Fitting a minibinder to a leucine-rich repeat protein

How does a small helical protein cover a surface where exposed aromatic rings lie beside acidic side chains? Burying a ring is generally favorable, while taking water away from a carboxylate has a cost. This site on a leucine-rich repeat domain-containing protein from Eubacteriales presents both.

Target sequence: MKKLISLFTALSLLMSTLPAQAGSPEISDLLTEYYKERQELPFGLTEDELTCVDGVLYGRDILLLYPKERADACFVIPDGIGYVWDFAFMGNDSLEKVVVPDSCKILGAFAFWACSNLAEVEFGANSELLIVDDFCFSECYALQQIRLPDSVYLIGEAAFSYMPLHQFVFPEKIVFIGDQLFWGTPVTELTFHAWSLPQYIGSEYFSIDDDDAEYRITLPFDADADRYLGNAEYVMQKENVTVLFCEDTDMPEDE

Starting binder, 64 residues: MKRERIKEALQFLIEEEEKGDDPEILQMLKELYAADDDLEEDELFERFYKIMKKRYKNMFERAK

Modelled complex:
């Protein structure tokens, strides 16, 4: 196999064989040429559609790769990006804040996996985000809170696993909640909107497994608690668990 | 390109697991890394995904 060199290893090798011209157009051209030698471009992209800006690789409206060499504490994803591709920010140890543009519809699988210093993810009031895919924020050990836009309808498997997250509010339009969503994450306050009707609720998405914690779970109006809790009768009798149901008066006007 | 990203992820995880206490996960990672040329991209991703799930379950159990 000729593909044993990782993208980051290939970029490092190219940088080490060139005169030191940090952030130069020559580096952008070399990155673009390196990708032209690859045969597996995503989404039907052609090599002439690839653009590298300050080390960040784009193709059409897709952010393909944010390089580990950038040590920025904050990155603003450009307006017009509709998709942050799988693994795009994988393992970045410098980034503390990312700003996601309203145009972004998909955060890809593993997109921010193991971003160990990421402490803030900002979404705009008019966010069009639809999908937070599998493992997207897994092992974000500094991300103590995240509030998803109410437009999101799919949250992938383990997307918020191994995070220091203690409370979570599901987006109002949630349809699909992936398996093991909060594995290794100490969520004790879980909230659904009054009229949410998730069609799939993943196995072990949420666990009540710490007898020393106080759990507060707010379910949609008139919800079948067994869908959310498994054995709801048993769970609701626990001394450390409070289950509430939203009121009827919160009916969304546009739904 | 996704294949190359998965290979990077495997290299990272192998380095991390060599420091850890889960020889079964380490072996699975090494076997998948070595099998790269023999797998279609979708199968490679599916097997990577399954290893991640098992690794996370093991990490969860160890923390207890």
């Amino acid at each position: 196999m000729k593909k044993l060199i990782s993208l980051f290893t290939a970029l490092s090798l190219l940088m080490s064989t060139l005169p030191a011209q940090a952030g130069s157009p020559e580096i952008s051209d070399l990155l673009t040429e390196y990708y032209k030698e690859r045969q597996e471009l995503p989404f039907g992209l052609t090599e002439d559609e690839l653009t590298c800006v300050d080390g960040v690789l784009y193709g059409r409206d897709i952010l393909l790769l944010y390089p580990k060499e950038r040590a920025d504490a904050c990155f603003v994803i450009p307006d017009g990006i509709g998709y942050v591709w799988d693994f795009a920010f994988m393992g970045n140890d410098s980034l503390e804040k990312v700003v996601v543009p309203d145009s972004c519809k998909i955060l890809g699988a593993f997109a921010f996996w193991a971003c160990s210093n990421l402490a803030e993810v900002e979404f705009g009031a008019n966010s069009e985000l639809l999908i937070v895919d599998d493992f997207c924020f897994s092992e974000c050990y500094a991300l103590q809170q995240i509030r998803l836009p109410d437009s999101v309808y799919l949250i992938g498997e383990a997307a918020f696993s191994y995070m220091p997250l203690h409370q979570f509010v599901f987006p109002e339009k949630i349809v699909f909640i992936g398996d093991q969503l909060f594995w290794g994450t100490p969520v004790t306050e879980l909230t659904f909107h009054a009229w949410s009707l998730p069609q799939y609720i993943g196995s072990e998405y949420f666990s009540i497994d710490d007898d020393d914690a106080e759990y507060r779970i707010t379910l949609p109006f008139d919800a079948d608690a067994d869908r959310y809790l498994g054995n709801a009768e048993y769970v609701m009798q626990k001394e450390n668990v409070t289950v509430l149901f939203c009121e009827d008066t919160d009916m969304p006007e546009d739904e | 390109m996704k294949r190359e990203r998965i290979k990077e992820a495997l290299q990272f995880l192998i380095e991390e697991e060599e420091k850890g206490d889960d020889p079964e996960i380490l072996q699975m990672l090494k076997e998948l890394y070595a099998a790269d040329d023999d797998l279609e991209e979708d199968e490679l991703f599916e097997r990577f995904y399954k290893i991640m799930k098992k690794r996370y379950k093991n990490m969860f159990e160890r923390a207890k």

All structures and binding outcomes here come from computation, and none has been measured. Each round mutates the incumbent, the best binder so far, and compares the variant with it.

Binder Lys2, in helix 1, rests against target Trp85. Is p.Lys2Tyr better, worse or a tie? Far worse, by prediction, and the starting design stays. The variant has no reliable placement on the target, so there are no new contacts to explain the loss.

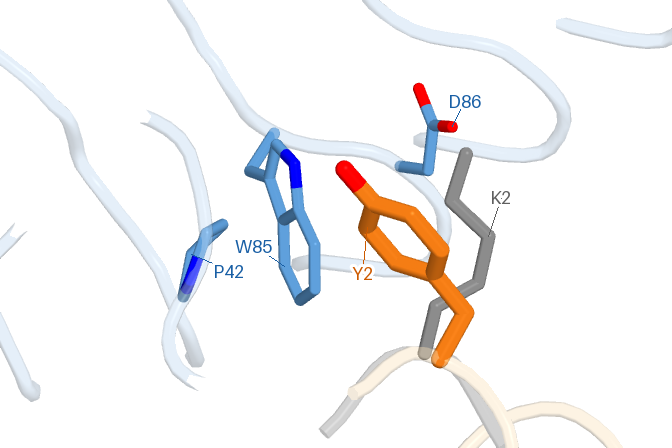
Mutation p.Lys2Tyr overlaid on the earlier pose, with the old side chain gray, the new one orange, and target Pro42, Trp85 and Asp86 blue. Here and below, any dashes link polar atoms that lie close in one sampled model; a bond that most other predictions lack is treated as absent in the text.

Binder Phe60, in helix 3, hydrogen-bonds through its backbone to target Tyr162. Should p.Phe60Met be considered a gain-of-binding variant? Yes, it gains predicted binding and becomes the incumbent. Met60 keeps that bond and reaches target Trp183, perhaps because a flexible chain fits where a ring cannot. The pose shifts, and binder Tyr49 loses touch with target Glu157.

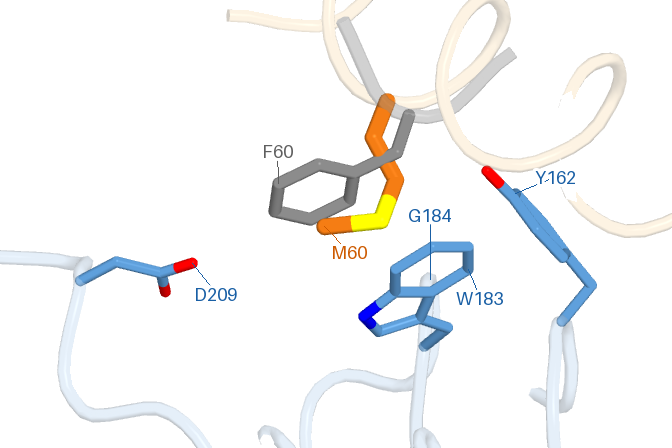
Mutation p.Phe60Met beside target Tyr162, Trp183 and Gly184.

In helix 3, binder Phe48 lies against target Phe87 and Phe110, and binder Met59 against target Tyr162. Is the interaction likely to be reinforced by p.Phe48Tyr with p.Met59Lys? No, it is predicted to be severely undermined. No dependable pose emerges. Both mutations add polarity beside aromatic rings, but this pairing cannot separate their effects.

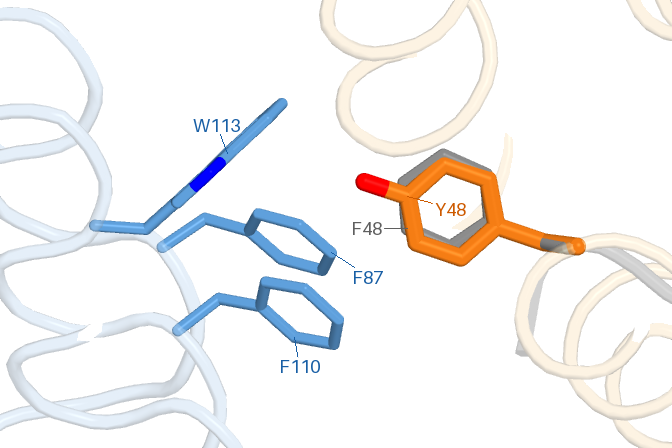
Mutation p.Phe48Tyr overlaid on the earlier pose, near target Phe87, Phe110 and Trp113.

Binder Met1, in the terminal loop, touches target Leu41. What happens to binding with p.Met1Phe? It is expected to stay about level, so Met1 remains. The ring touches target Leu41, Leu57 and Leu64, but extra contact at a potentially mobile chain end may be worth little.

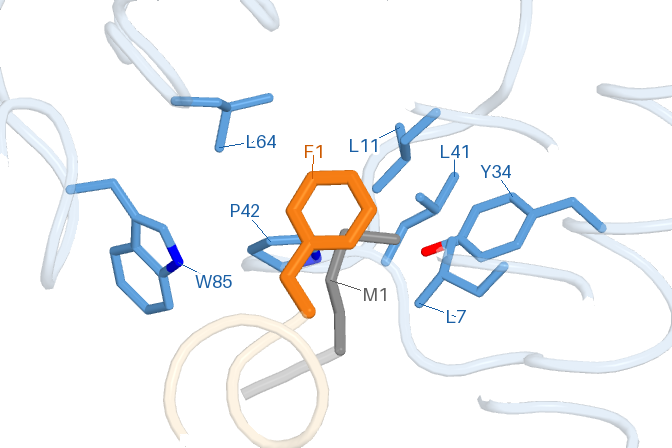
Mutation p.Met1Phe among target Leu41, Pro42, Leu64 and Trp85.

Binder Tyr56, in helix 3, nestles among target Phe135, Ser161, Tyr162 and Trp183 and hydrogen-bonds to target Ser138 and Glu139. Does p.Tyr56Thr rate as better, worse or a tie? Worse, in the prediction. Its placement is uncertain, but threonine is probably too short to span both the rings and the polar partners.

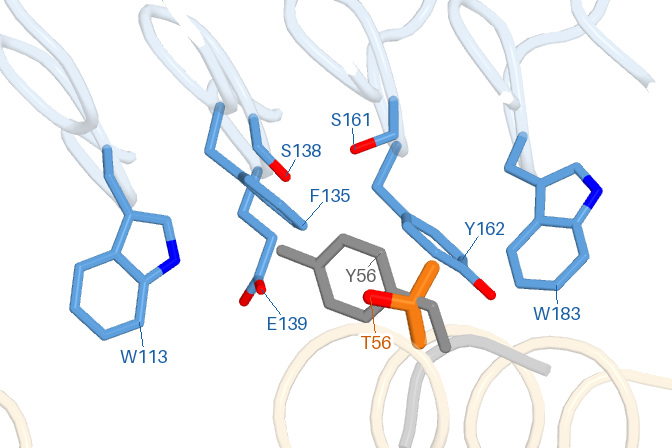
Mutation p.Tyr56Thr with target Phe135, Ser138, Glu139 and Tyr162.

Binder Glu8, in helix 1, forms a salt bridge with target Lys68 and touches Met90. Binder Tyr49, in helix 3, meets target Phe110 and Phe135 and hydrogen-bonds to Asp134. Does p.Glu8Thr with p.Tyr49Phe count as a gain of binding? No, the pair loses predicted binding.

The binder sits differently, with its Thr8 at target Glu37 and Phe87 and its Phe49 at target Phe135, Gln180 and Trp183. Losing the salt bridge, the hydrogen bond or both may release the earlier pose.

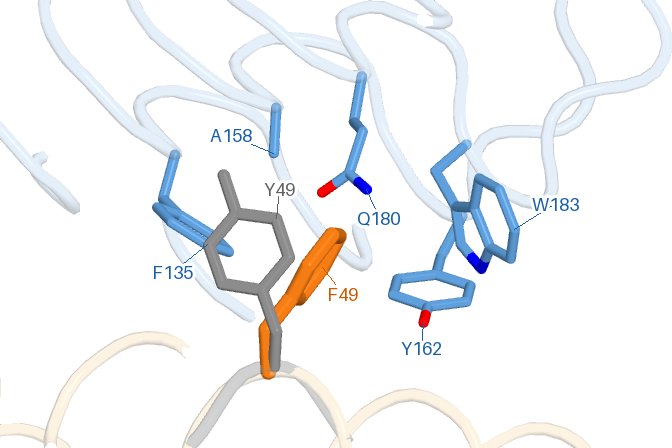
Mutation p.Tyr49Phe, with the old binder overlaid on the new pose, near target Phe135, Gln180 and Trp183.

Binder Phe48 still contacts target Phe87 and Phe110. Is p.Phe48Tyr alone likely to strengthen the interaction? No, the modelled interaction is much weaker, with no trustworthy pose. The added hydroxyl is enough to do harm, plausibly because it is buried among rings without a hydrogen-bond partner.

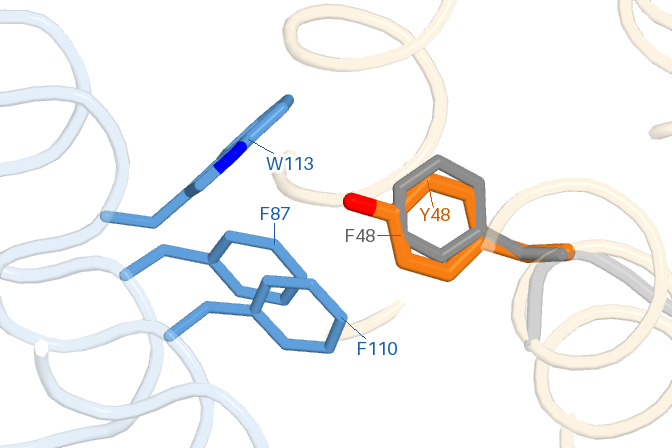
Mutation p.Phe48Tyr superimposed on the earlier pose beside target Phe87, Phe110 and Trp113.

Binder Glu4, in helix 1, has no lasting target contact, while binder Phe48 leans on target Phe87 and Phe110. What happens to binding when p.Glu4Lys joins p.Phe48Tyr? It is predicted to fall steeply, and the complex is unresolved. The tyrosine could account for this alone, and the charge reversal brings no rescue.

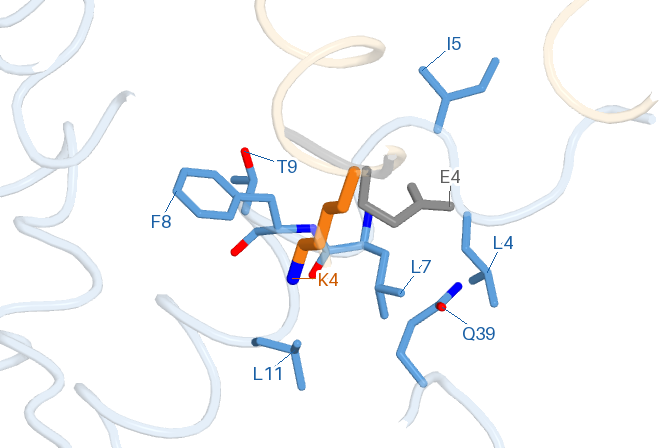
Mutation p.Glu4Lys overlaid on the earlier pose, near target Leu7, Phe8, Leu11 and Gln39.

Binder Tyr56 bonds to target Ser138 and Glu139 from its aromatic surroundings. Which tag suits p.Tyr56Glu: better, worse or tie? Far worse, as computed. No credible pose is found. Glutamate gives up the ring and would probably be repelled by target Glu139.

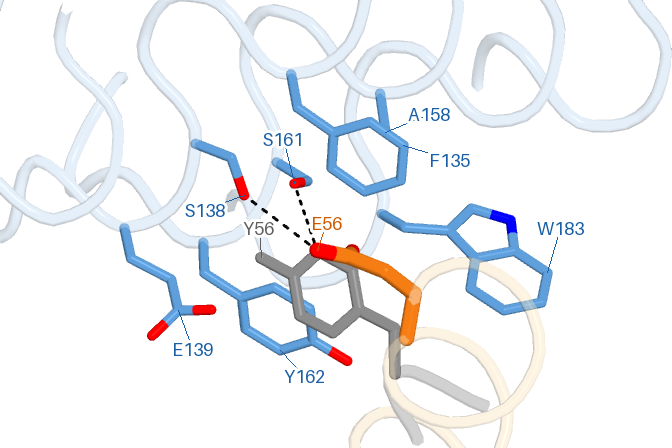
Mutation p.Tyr56Glu with target Phe135, Ser138, Glu139 and Trp183.

Binder Tyr49 hydrogen-bonds to target Asp134 alongside Phe110 and Phe135. Is p.Tyr49Lys a gain-of-binding variant? Yes, the predicted gain is large, and it becomes the incumbent, retaining Met60.

Lys49 forms a salt bridge with target Asp134 while still lying against both rings. Lysine probably suits this spot because its hydrocarbon stem serves the aromatic surface and its charged tip serves the acid. Elsewhere, binder Lys53 gains contact with target Phe135, and binder Met60 with target Tyr162 and Gly184.

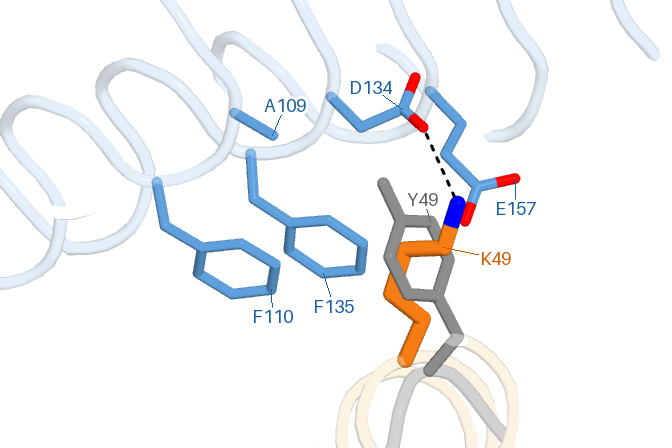
Mutation p.Tyr49Lys beside target Phe110, Asp134 and Phe135.

In this incumbent, binder Tyr56 still touches target Phe135, Tyr162 and Trp183 and bonds to Ser138 and Glu139. Is p.Tyr56Arg likely to reinforce the interaction? No, it is expected to undermine it badly. The variant cannot be placed with confidence. A charge complementary to target Glu139 apparently cannot replace the fit of a phenol ring.

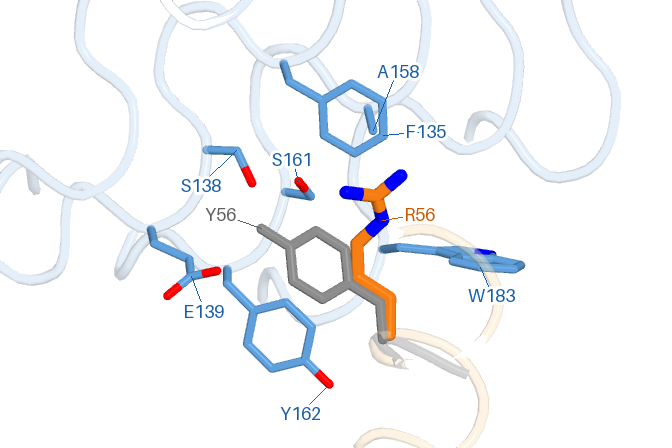
Mutation p.Tyr56Arg overlaid on the earlier pose, near target Phe135, Glu139 and Tyr162.

Binder Met60 lies across target Tyr162, Trp183 and Gly184. Where does binding go with p.Met60Tyr? Sharply down, by prediction. Tyr60 adds a hydrogen bond to target Asp209 and keeps the backbone bond, but its packing is reduced to target Trp183. Binder Lys53 also loses target Phe135, and binder Tyr56 loses target Trp183, suggesting that the rigid ring unsettles its neighbors.

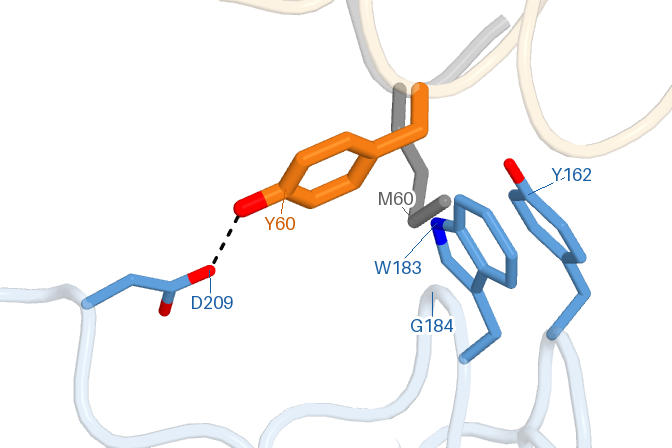
Mutation p.Met60Tyr with target Tyr162, Trp183, Gly184 and Asp209.

Binder Asp36, in helix 2, makes no persistent contact with the target. Is p.Asp36Met better, worse or a tie? A predicted tie, so the incumbent stays. Methionine does not engage the target either, which probably explains the result, although binder Phe12 loses contact with target Trp113.

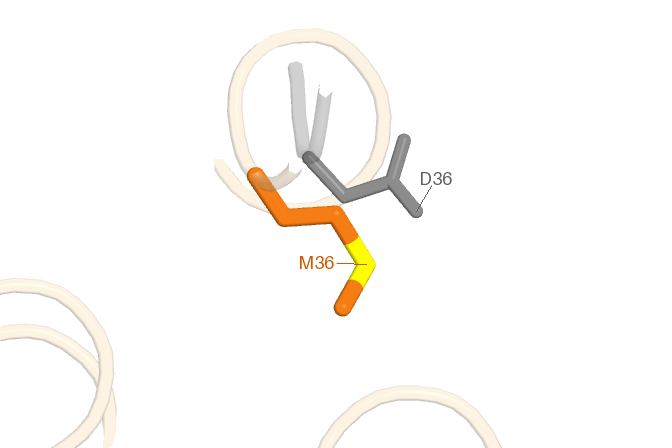
Mutation p.Asp36Met, with no target residue near enough to draw.

Binder Phe48 meets target Phe87 and Phe110, now with binder Lys49 next to it. Should p.Phe48Tyr count as a gain in this setting? No, it loses a great deal of predicted binding. Again no pose is reliable, and the new neighbor seems to make the hydroxyl no easier to accommodate.

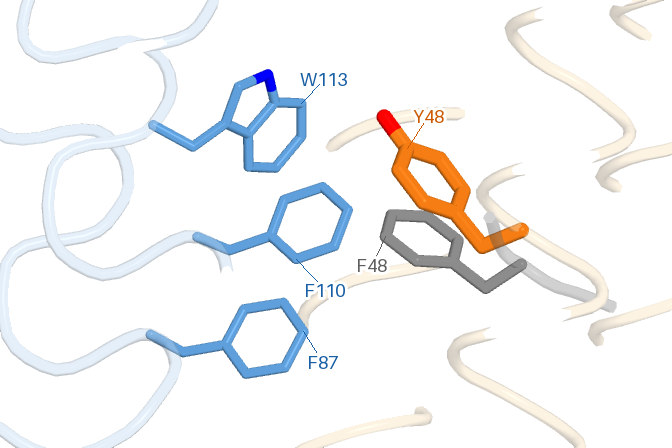
Mutation p.Phe48Tyr laid over the earlier pose, with target Phe87, Phe110 and Trp113.

Binder Met1 now touches target Leu7, Pro42 and Trp85. Is the interaction likely to be reinforced by p.Met1Phe here? No, it is predicted to remain much as it is, and Met1 is kept. Phe1 contacts target Pro42, Leu57, Leu64, Leu65 and Trp85 and makes a backbone hydrogen bond with target Glu40. Binder Lys2 loses target Trp85, which may offset those additions.

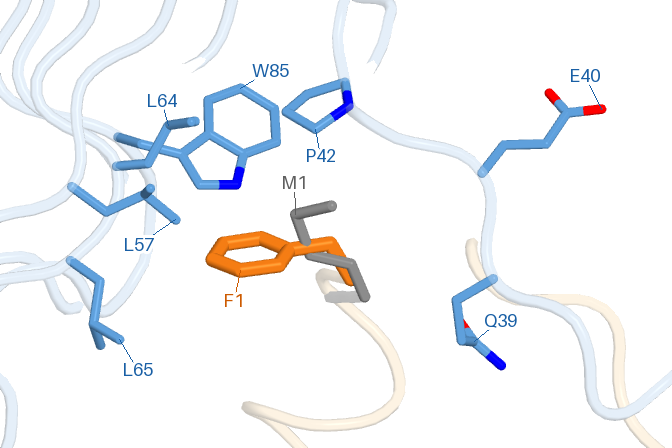
Mutation p.Met1Phe among target Glu40, Leu57, Leu64, Leu65 and Trp85.

Binder Ala9, in helix 1, sits against target Met90 and Trp113. What becomes of binding with p.Ala9Tyr? It is expected to drop heavily. No convincing complex results, probably because tyrosine needs far more room than this close approach allows.

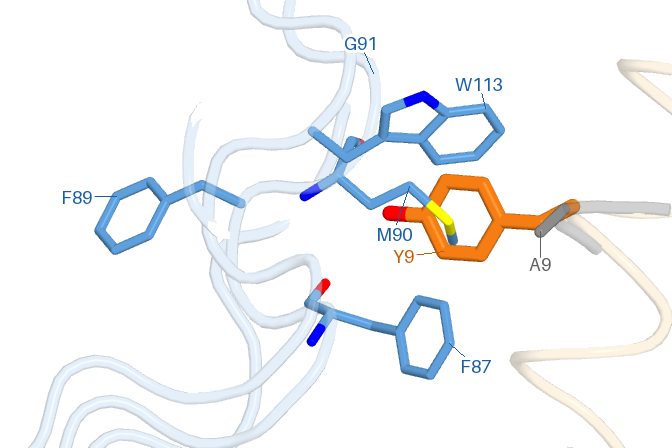
Mutation p.Ala9Tyr overlaid on the earlier pose, near target Phe87, Met90 and Trp113.

Binder Met52, in helix 3, fits among target Phe110, Trp113 and Phe135. Does p.Met52Phe come out better, worse or tied? Far worse, by prediction. Phe52 touches the same residues, so the local contacts do not explain it. Binder Met60 loses its packing against target Tyr162 and Gly184, hinting that the stiffer side chain displaces the helix.

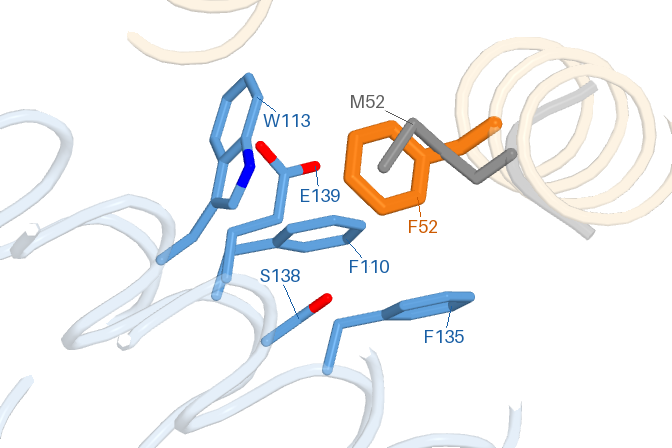
Mutation p.Met52Phe with target Phe110, Trp113 and Phe135.

Binder Phe12, in helix 1, touches target Trp113, while binder Asp36 has no regular target partner. Should p.Phe12Met with p.Asp36Ala be considered a gain-of-binding variant? Yes, it gains predicted binding and becomes the incumbent.

Met12 reaches both target Met90 and Trp113, and binder Ala36 stays off the interface. Binder Glu8 gains contact with target Met90, while binder Met1 loses target Pro42. A more adaptable fit at position 12 is plausible, but neither mutation is tested alone.

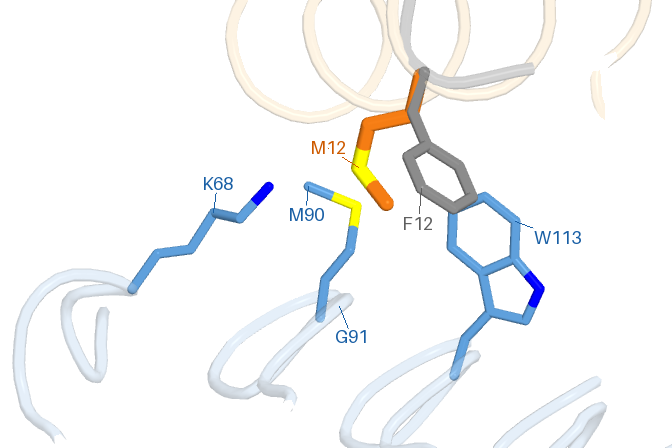
Mutation p.Phe12Met beside target Lys68, Met90, Gly91 and Trp113.

The best design overall carries p.Phe12Met, p.Asp36Ala, p.Tyr49Lys and p.Phe60Met. It ranks far above the start in predicted binding, and its interface is modelled with confidence.

Final sequence: MKRERIKEALQMLIEEEEKGDDPEILQMLKELYAAADDLEEDELFERFKKIMKKRYKNMMERAK

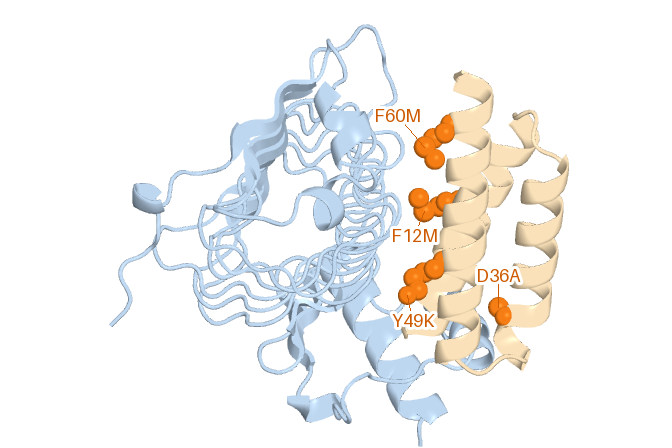
The final complex, with the target pale blue, the binder pale orange and side chains that differ from the start as orange spheres.

The predictions favor a binder that covers the target's aromatic loops with closely fitted nonpolar side chains from helices 1 and 3. Binder Phe45 and Phe48 cover target Phe87 and Phe110, and a small Ala9 lets helix 1 approach target Met90 and Trp113. Binder position 56 is best served by tyrosine, which combines ring contacts with hydrogen bonds to target Ser138 and Glu139. Flexible methionine is preferred to the aromatics tried at binder positions 52 and 60, and possibly at 12.

The neighboring acids are met by positive charge. The clearest case is binder Lys49 with target Asp134, and the model also pairs binder Lys53 and Arg55 with target Glu157 and Glu139, respectively.

The predictions argue against tyrosine at binder positions 2, 9, 48 and 60, phenylalanine at 52, and short or charged replacements at 56. Phenylalanine at 1 and methionine at 36 make little difference. On this surface, an added contact appears to help only when the surrounding fit is preserved.